# Mutating a helical minibinder against an XdhC family protein

The target is an XdhC family protein from Sulfuriflexus mobilis.

Target sequence: MLIIGAGELARRVAQLALMLDYAVTLCDPRPEYVNGWEVEGTVQVSTAPETFLPAFAPDPQTVVLALAHAPQLEDAALAAALQTKAFYIGALGSQKNQQARLQRLQRMGLSPQQRARLHGPVGLDIGSRTPAEIAIAITAALIAARNTAAQTLPQTARQHG

Starting binder sequence: NYRRRIRYYDRRLRRLLRLIKRVKKSGLSKEEKRRRIAALIREYRRAKRIQRFLKEQYWKANQ

Folding the sequences together gives this model.
């Protein structure tokens, strides 16, 4: 899992992701945010996320989460991630923020098919309000997406693929 | 703190190599061994790429 943006929500998501046996990498270009990050068992990188993304090399088992709520930090990285085979790409924000983000991604040249891969607002719609509840909704959405993909594959492909 | 992060990656890489050896010695089927080893090699390769990226960042910061 790659998390873009250090913060209280990202901390809660990282803790739950570690419980689910994810390898968690935090990327935030703001050194003070990385220095304040205290989640044991995670890897931290302080660089531009779009510069780091090729070294991370997202694959079909990769989750990418944009949790900074900052378009300047996330848009280029989301655009790059949507061009990879990452399993799940999600972004924090309201429905209004998601609509505005999709328009910016379109202006950056992403196809309708690429933009459709973005899960936003990320997480199950369960009335979550606190950072802990939102983190549960996000991680529950990841479990649901994984199980749906497994159920839609042929039995032999799911066992061997 | 780059030195601590690079040492963390060295420990992670060694742990992944130990897990590969344990799977090879296990009583699992040949197919299950291949799947588990392929996943561990993938994790190892990613960890190596991230460590290389961190070393390059450290080198640039000290120029």
């Amino acid at each position: 899992m790659l998390i873009i943006g250090a913060g209280e929500l990202a901390r809660r998501v990282a803790q739950l992701a570690l419980m689910l046996d994810y390898a968690v990498t935090l990327c935030d270009p703001r050194p003070e945010y990385v220095n304040g990050w205290e989640v044991e068992g995670t890897v931290q990188v302080s660089t531009a996320p779009e510069t780091f993304l090729p070294a991370f090399a997202p694959d079909p088992q990769t989750v990418v989460l944009a949790l900074a709520h900052a378009p300047q930090l996330e848009d280029a990285a989301l655009a790059a991630a949507l061009q990879t085979k990452a399993f799940y790409i999600g972004a924090l924000g309201s429905q209004k923020n998601q609509q505005a983000r999709l328009q910016r991604l379109q202006r950056m040249g992403l196809s309708p098919q690429q933009r459709a891969r973005l899960h936003g607002p990320v997480g199950l719609d369960i009335g979550s309000r606190t950072p802990a509840e939102i983190a549960i909704a996000i991680t529950a959405a990841l479990i649901a997406a994984r199980n749906t993909a497994a159920q839609t594959l042929p039995q032999t492909a799911r066992q061997h693929g | 703190n780059y030195r601590r992060r690079i040492r963390y990656y060295d420990r992670r890489l060694r742990r992944l190599l130990r897990l590969i050896k344990r799977v090879k010695k296990s009583g699992l089927s040949k197919e299950e061994k291949r799947r588990r080893i392929a996943a561990l090699i993938r994790e190892y390769r990613r960890a190596k790429r991230i460590q290389r990226f961190l070393k390059e960042q450290y080198w640039k910061a000290n120029q």

All structures and binding effects described here are computed, not measured.

## Trial 1: I50W

With I50W in place, predicted binding is far weaker than for the starting design, our first parent sequence. Ile50, on the binder's second helix, rests against the ring of target Phe52. With tryptophan there, the binder can no longer be placed reliably on the target. Both side chains are hydrophobic, so the likely trouble is shape: a broad, rigid indole may not fit where isoleucine does. Ile50 stays.

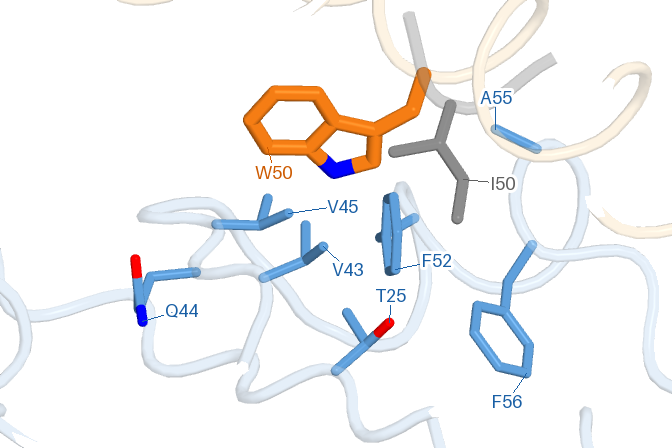
I50W, with the old side chain in gray, the new one in orange, and target residues including Val45, Phe52 and Phe56 in blue. Throughout, dashed lines are the polar contacts of just the one model drawn; some don't hold up in repeat predictions, and the text doesn't count them.

## Trial 2: R35Q

As a result of R35Q, predicted affinity is essentially neither gained nor lost. Neither arginine nor glutamine at this position on helix 2 makes a lasting contact with the target, so removing the positive charge appears to cost little. The mutation is not carried forward.

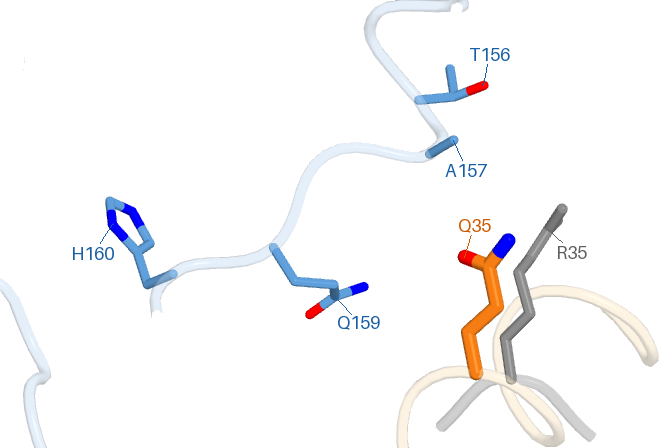
R35Q, shown with target Thr156, Gln159 and His160.

## Trial 3: A39F

The modeled complex suggests that A39F tightens binding relative to the parent sequence. Ala39, on binder helix 2, has no consistent partner, whereas the longer phenylalanine just reaches target Asp21 and Ala23. The ring may cover a little more surface, though such faint contact does not fully explain the gain. A39F joins the parent sequence.

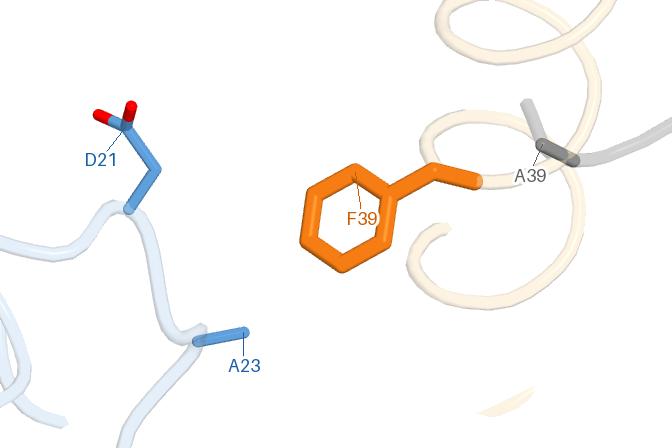
A39F, shown with target Asp21 and Ala23.

## Trial 4: R12Y/F39M

R12Y/F39M is predicted to be roughly neutral for binding. On binder helix 1, Tyr12 lies against target Val43 as arginine did, while Met39 gives up the phenylalanine's light contacts. Elsewhere, binder Arg5 gains a hydrogen bond to target Asn35, binder Tyr8 gains one to the backbone of target Gly41, and binder Arg42 settles against target Gln61. The mutations may each matter little, or they may cancel. Neither is kept.

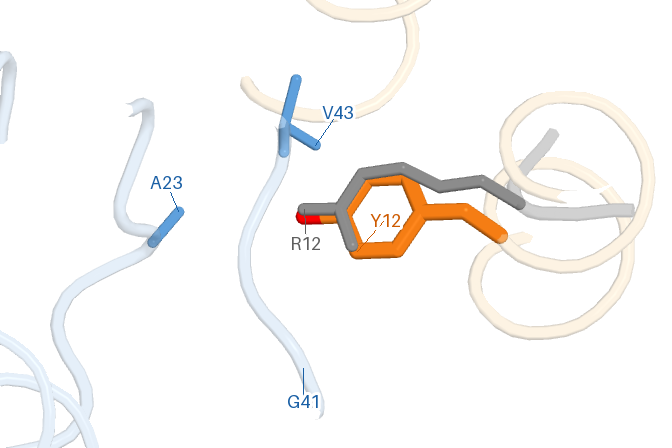
R12Y, shown with target Ala23, Gly41 and Val43.

## Trial 5: I50M/F53L

With I50M/F53L, affinity is expected to fall sharply. In the parent sequence, Ile50 meets target Phe52, and Phe53, a turn along helix 2, nestles among target Thr47, Thr51, Phe52 and Ala55. The variant has no dependable bound arrangement. Methionine is more flexible than isoleucine, and leucine lacks phenylalanine's flat face, so this patch seems to need more than hydrophobicity alone. The loss cannot be assigned to either mutation, and both are dropped.

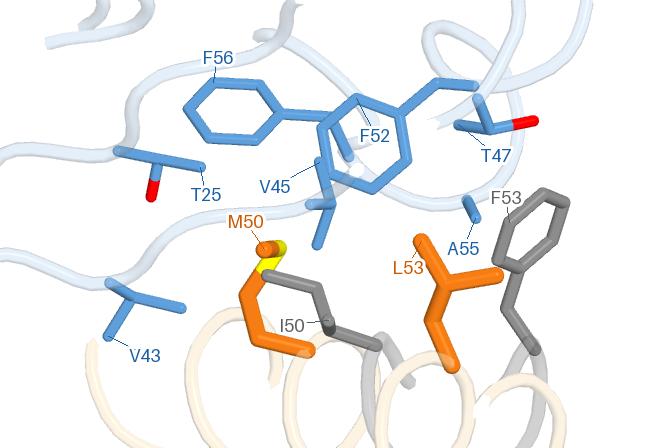
I50M/F53L, shown with target Thr47, Phe52, Ala55 and Phe56.

## Trial 6: E43F/R46K

Computed binding after E43F/R46K is much weaker. On binder helix 2, Glu43 touches target Ala23, while Arg46 forms a salt bridge with target Asp59, lies against target Phe56, and hydrogen-bonds to that residue's backbone and to target Thr62. After the mutations, the binder's placement is uncertain. Lysine keeps the charge but lacks the flat guanidinium group that lets arginine donate hydrogen bonds in several directions. That is a plausible cause, although the bulky Phe43 could also contribute. The parent sequence stands.

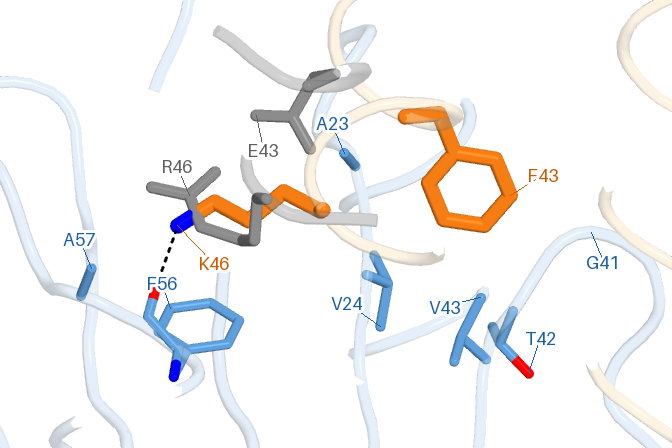
E43F/R46K, shown with target Ala23, Val43, Phe56 and Ala57.

## Trial 7: F39L

With F39L in place, modeled binding is about the same as for the parent sequence. Binder Leu39 grazes target Gln61 instead of Asp21 and Ala23, and binder Arg42 gains packing against target Asp59 and Gln61. An aromatic ring therefore seems unnecessary at position 39, but leucine brings no clear advantage and Phe39 remains.

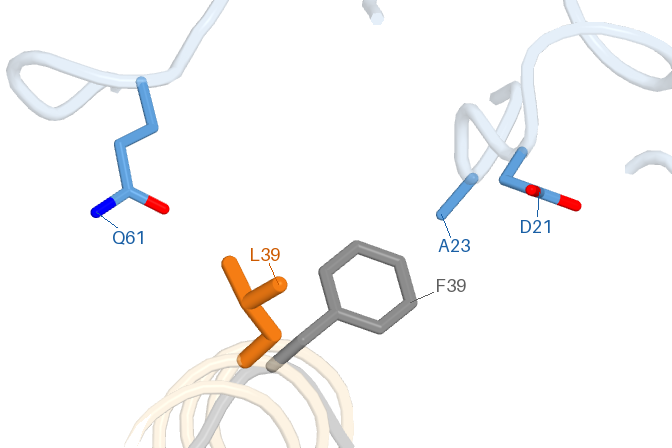
F39L, shown with target Asp21, Ala23 and Gln61.

## Trial 8: L54Y

As a result of L54Y, predicted affinity drops. Leu54, on binder helix 2, only brushes target Val45, yet with tyrosine there the complex has no well-defined arrangement. The longer ring and its polar hydroxyl may be hard to accommodate beside the valine: a light contact need not mean there is room to spare. Leu54 is retained.

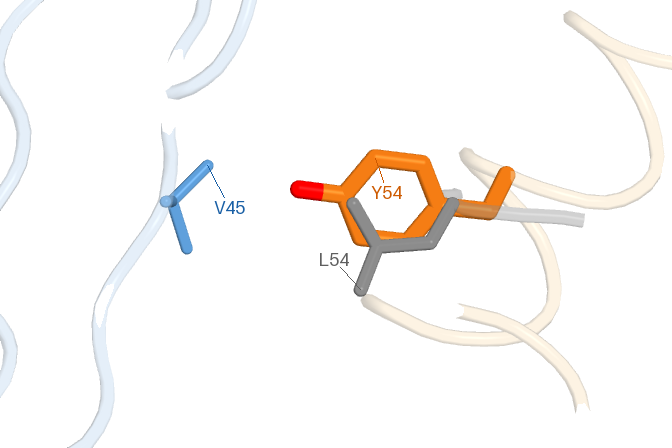
L54Y, shown with target Val45.

## Trial 9: R42W

Modeling suggests that R42W greatly loosens binding compared with the parent sequence. Arg42, on binder helix 2, hydrogen-bonds to target Gln61, and the tryptophan variant cannot be positioned with confidence. A flexible, charged side chain probably suits this polar region, near target Asp59, better than a bulky aromatic one. Arg42 stays.

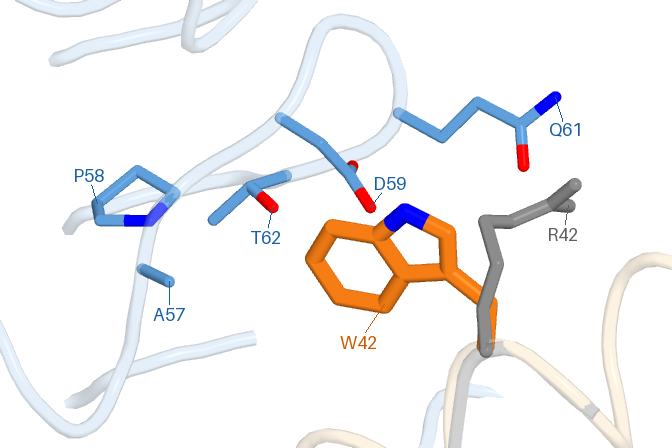
R42W, with the variant laid onto the earlier design's pose beside target Asp59, Gln61 and Thr62.

## Trial 10: R5A

R5A is predicted to be unfavorable for binding. Arg5, on binder helix 1, skims target Val34 and Gln44. Alanine makes only faint contact with target Val43, Gln44 and Val45, and the whole binder shifts. Binder Tyr8 loses its hydrogen bond to the backbone of target Thr42, while binder Arg12 and Glu43 come away from target Val43 and Ala23, respectively.

The shift also brings Glu43 near target Asp59, where like charges should repel. A new hydrogen bond from binder Tyr2 to the backbone of target Ser46 and packing of binder Arg49 against target Ala55 apparently do not compensate. A long side chain at position 5 may help seat the helix. R5A is discarded.

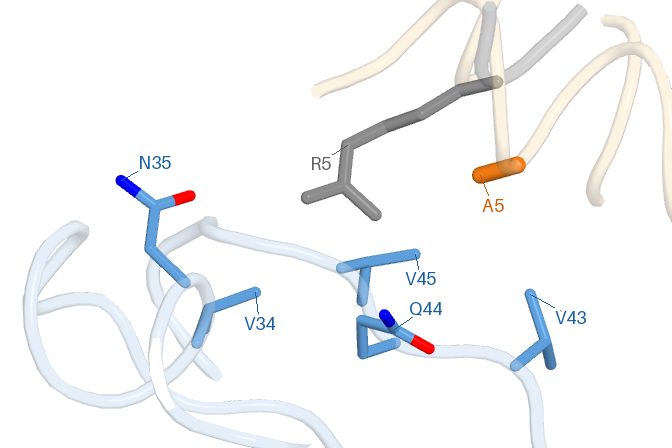
R5A, shown with target Val34, Val43, Gln44 and Val45.

## Trial 11: Y8M/R12L

With Y8M/R12L, affinity is expected to rise sharply. On binder helix 1, Tyr8 and Arg12 both lean on target Val43. Met8 and Leu12 preserve that contact, and Met8 trades the tyrosine's hydrogen bond to the target Thr42 backbone for packing against target Gln44. Binder Arg5, Arg49 and Ile50 also gain packing with target Gln44, Ala55 and Phe56, respectively.

Nonpolar side chains plausibly make better neighbors for the valine and let both helices sit more snugly, although this trial cannot divide the credit. Both mutations enter the parent sequence.

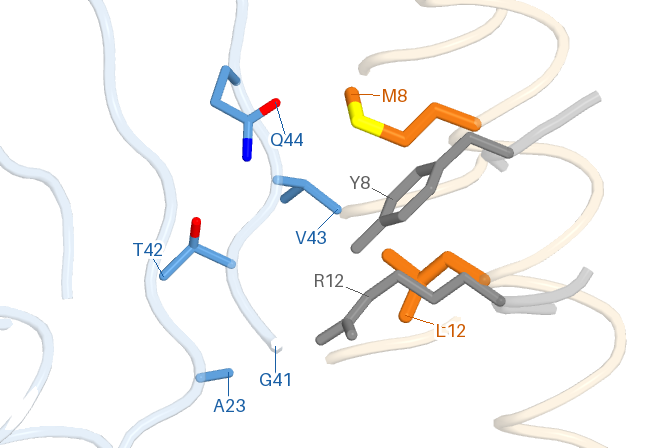
Y8M/R12L, shown with target Thr42, Val43 and Gln44.

## Trial 12: R5M

Predicted binding after R5M is stronger. Binder Arg5 lies along target Gln44 and hydrogen-bonds to it, whereas Met5 rests against target Val45. Read alongside R5A, this suggests that the position benefits from reach but does not need charge: methionine is long enough to meet the valine and is easier to remove from water than arginine. R5M is carried forward.

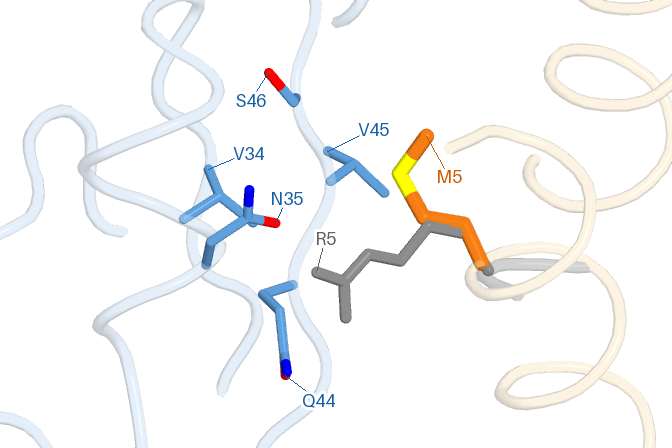
R5M, shown with target Gln44, Val45 and Ser46.

## Trial 13: M8K

With M8K in place, computed binding is weaker than for the parent sequence. Binder Lys8 keeps methionine's contacts with target Val43 and Gln44, and even adds hydrogen bonds to target Gln44 and the backbone of target Thr42. The contacts alone do not explain the loss. One possibility is that stripping water from the charged amine costs more than those bonds repay. Met8 is retained.

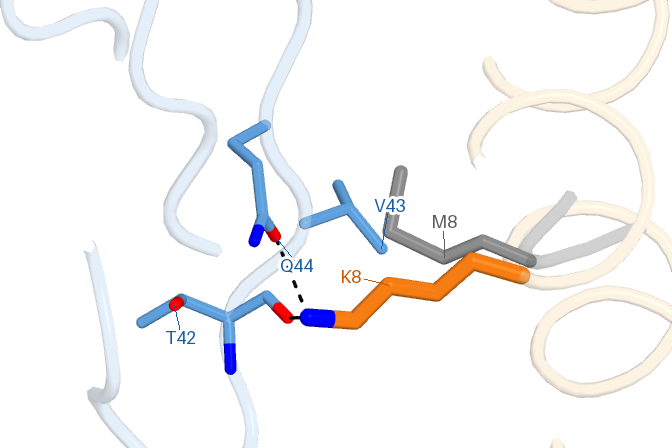
M8K, shown with target Thr42, Val43 and Gln44.

## Trial 14: M8K/L12R

As a result of M8K/L12R, a great deal of predicted affinity is lost. Binder Lys8 touches and hydrogen-bonds to target Gln44 but leaves target Val43. Binder Arg12 stays against that valine and adds hydrogen bonds to target Thr25 and the backbone of target Val24. Binder Met5 gains contact with target Gln44, while binder Tyr9 loses target Val45. Polar contacts again seem a poor exchange for nonpolar packing, and the parent sequence is unchanged.

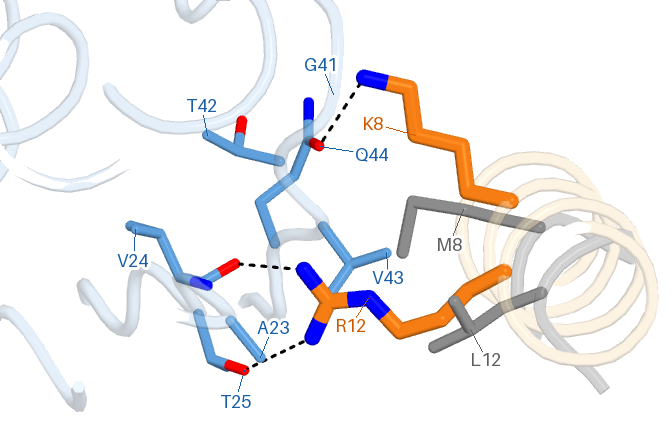
M8K/L12R, shown with target Val24, Thr25, Val43 and Gln44.

## Trial 15: L12R

The modeled complex suggests that L12R alone loosens binding. Binder Arg12 still meets target Val43 and adds a hydrogen bond to the backbone of target Gly41, so the penalty may come from placing charge against a nonpolar surface. This reversal isolates a predicted benefit of Leu12, which is kept. M8K and L12R each cost less than the pair, suggesting that their penalties accumulate.

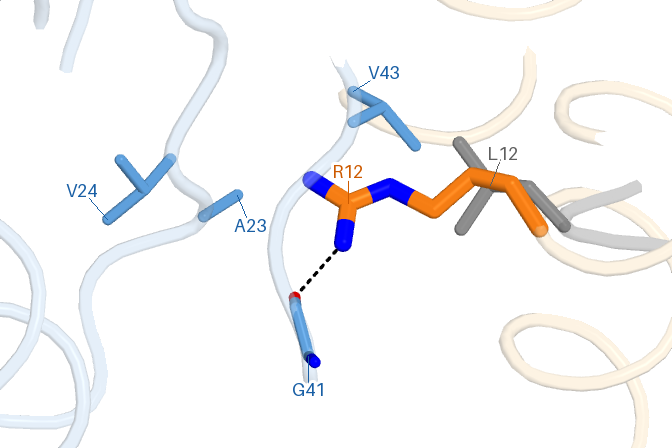
L12R, shown with target Ala23, Val24, Gly41 and Val43.

## Trial 16: R46Y

R46Y is predicted to be highly unfavorable for binding. Binder Arg46 pairs with target Asp59 while lying against target Phe56 and hydrogen-bonding to its backbone. With tyrosine, no reliable complex emerges. A neutral ring might supply packing, but it cannot form the salt bridge and probably cannot match arginine's hydrogen-bonding geometry. Arg46 stays.

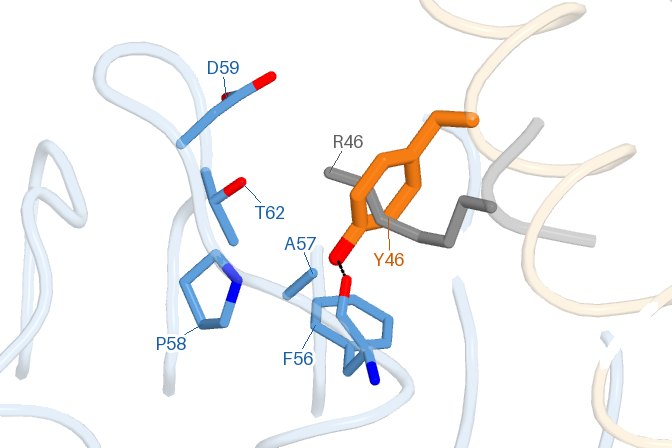
R46Y, shown with target Phe56, Asp59 and Thr62.

## The final design: R5M/Y8M/R12L/A39F

The best design carries R5M/Y8M/R12L/A39F. It is predicted to bind far more strongly than the starting design, and its interface is modeled with confidence. In this complex, binder Phe39 lies against target His160 and binder Arg35 hydrogen-bonds to target Gln159, contacts not seen in the trials at those positions.

Final binder sequence: NYRRMIRMYDRLLRRLLRLIKRVKKSGLSKEEKRRRIAFLIREYRRAKRIQRFLKEQYWKANQ

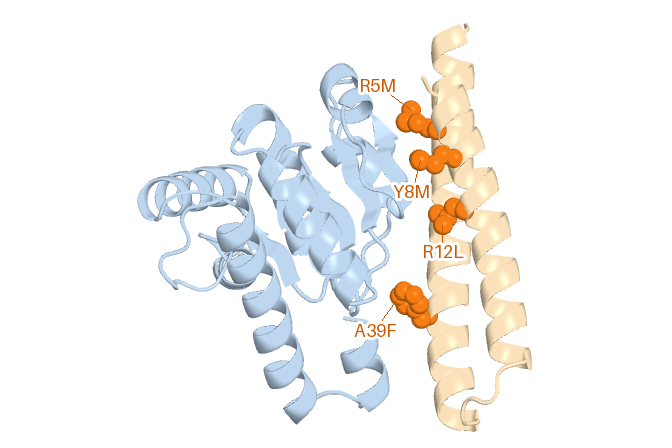
The whole final complex, with the target in pale blue, the binder in pale orange, and the side chains changed by R5M/Y8M/R12L/A39F as orange spheres.

## What this target wants from a binder

Along the target strand from Val43 to Val45, the predictions favor sizeable, largely nonpolar side chains on binder helix 1: Met5, Met8 and Leu12, beside the unchanged Tyr9. They disfavor shortening position 5 to alanine, and they disfavor positive charge at 8 or 12 even when it adds hydrogen bonds.

On binder helix 2, they favor keeping Ile50 and Phe53 against the hydrophobic patch around target Phe52, with Leu54 beside target Val45. The neighboring polar region is best served by arginines, with binder Arg46 reaching target Asp59 and the Phe56 backbone, and binder Arg42 reaching target Gln61. Binder Arg49 also hydrogen-bonds to the target backbone here, though no trial tests it. Binder position 39 is more forgiving: phenylalanine is preferred to alanine, and leucine does about as well as phenylalanine. By contrast, the predictions argue against putting large aromatic side chains at binder positions 42, 46, 50 or 54.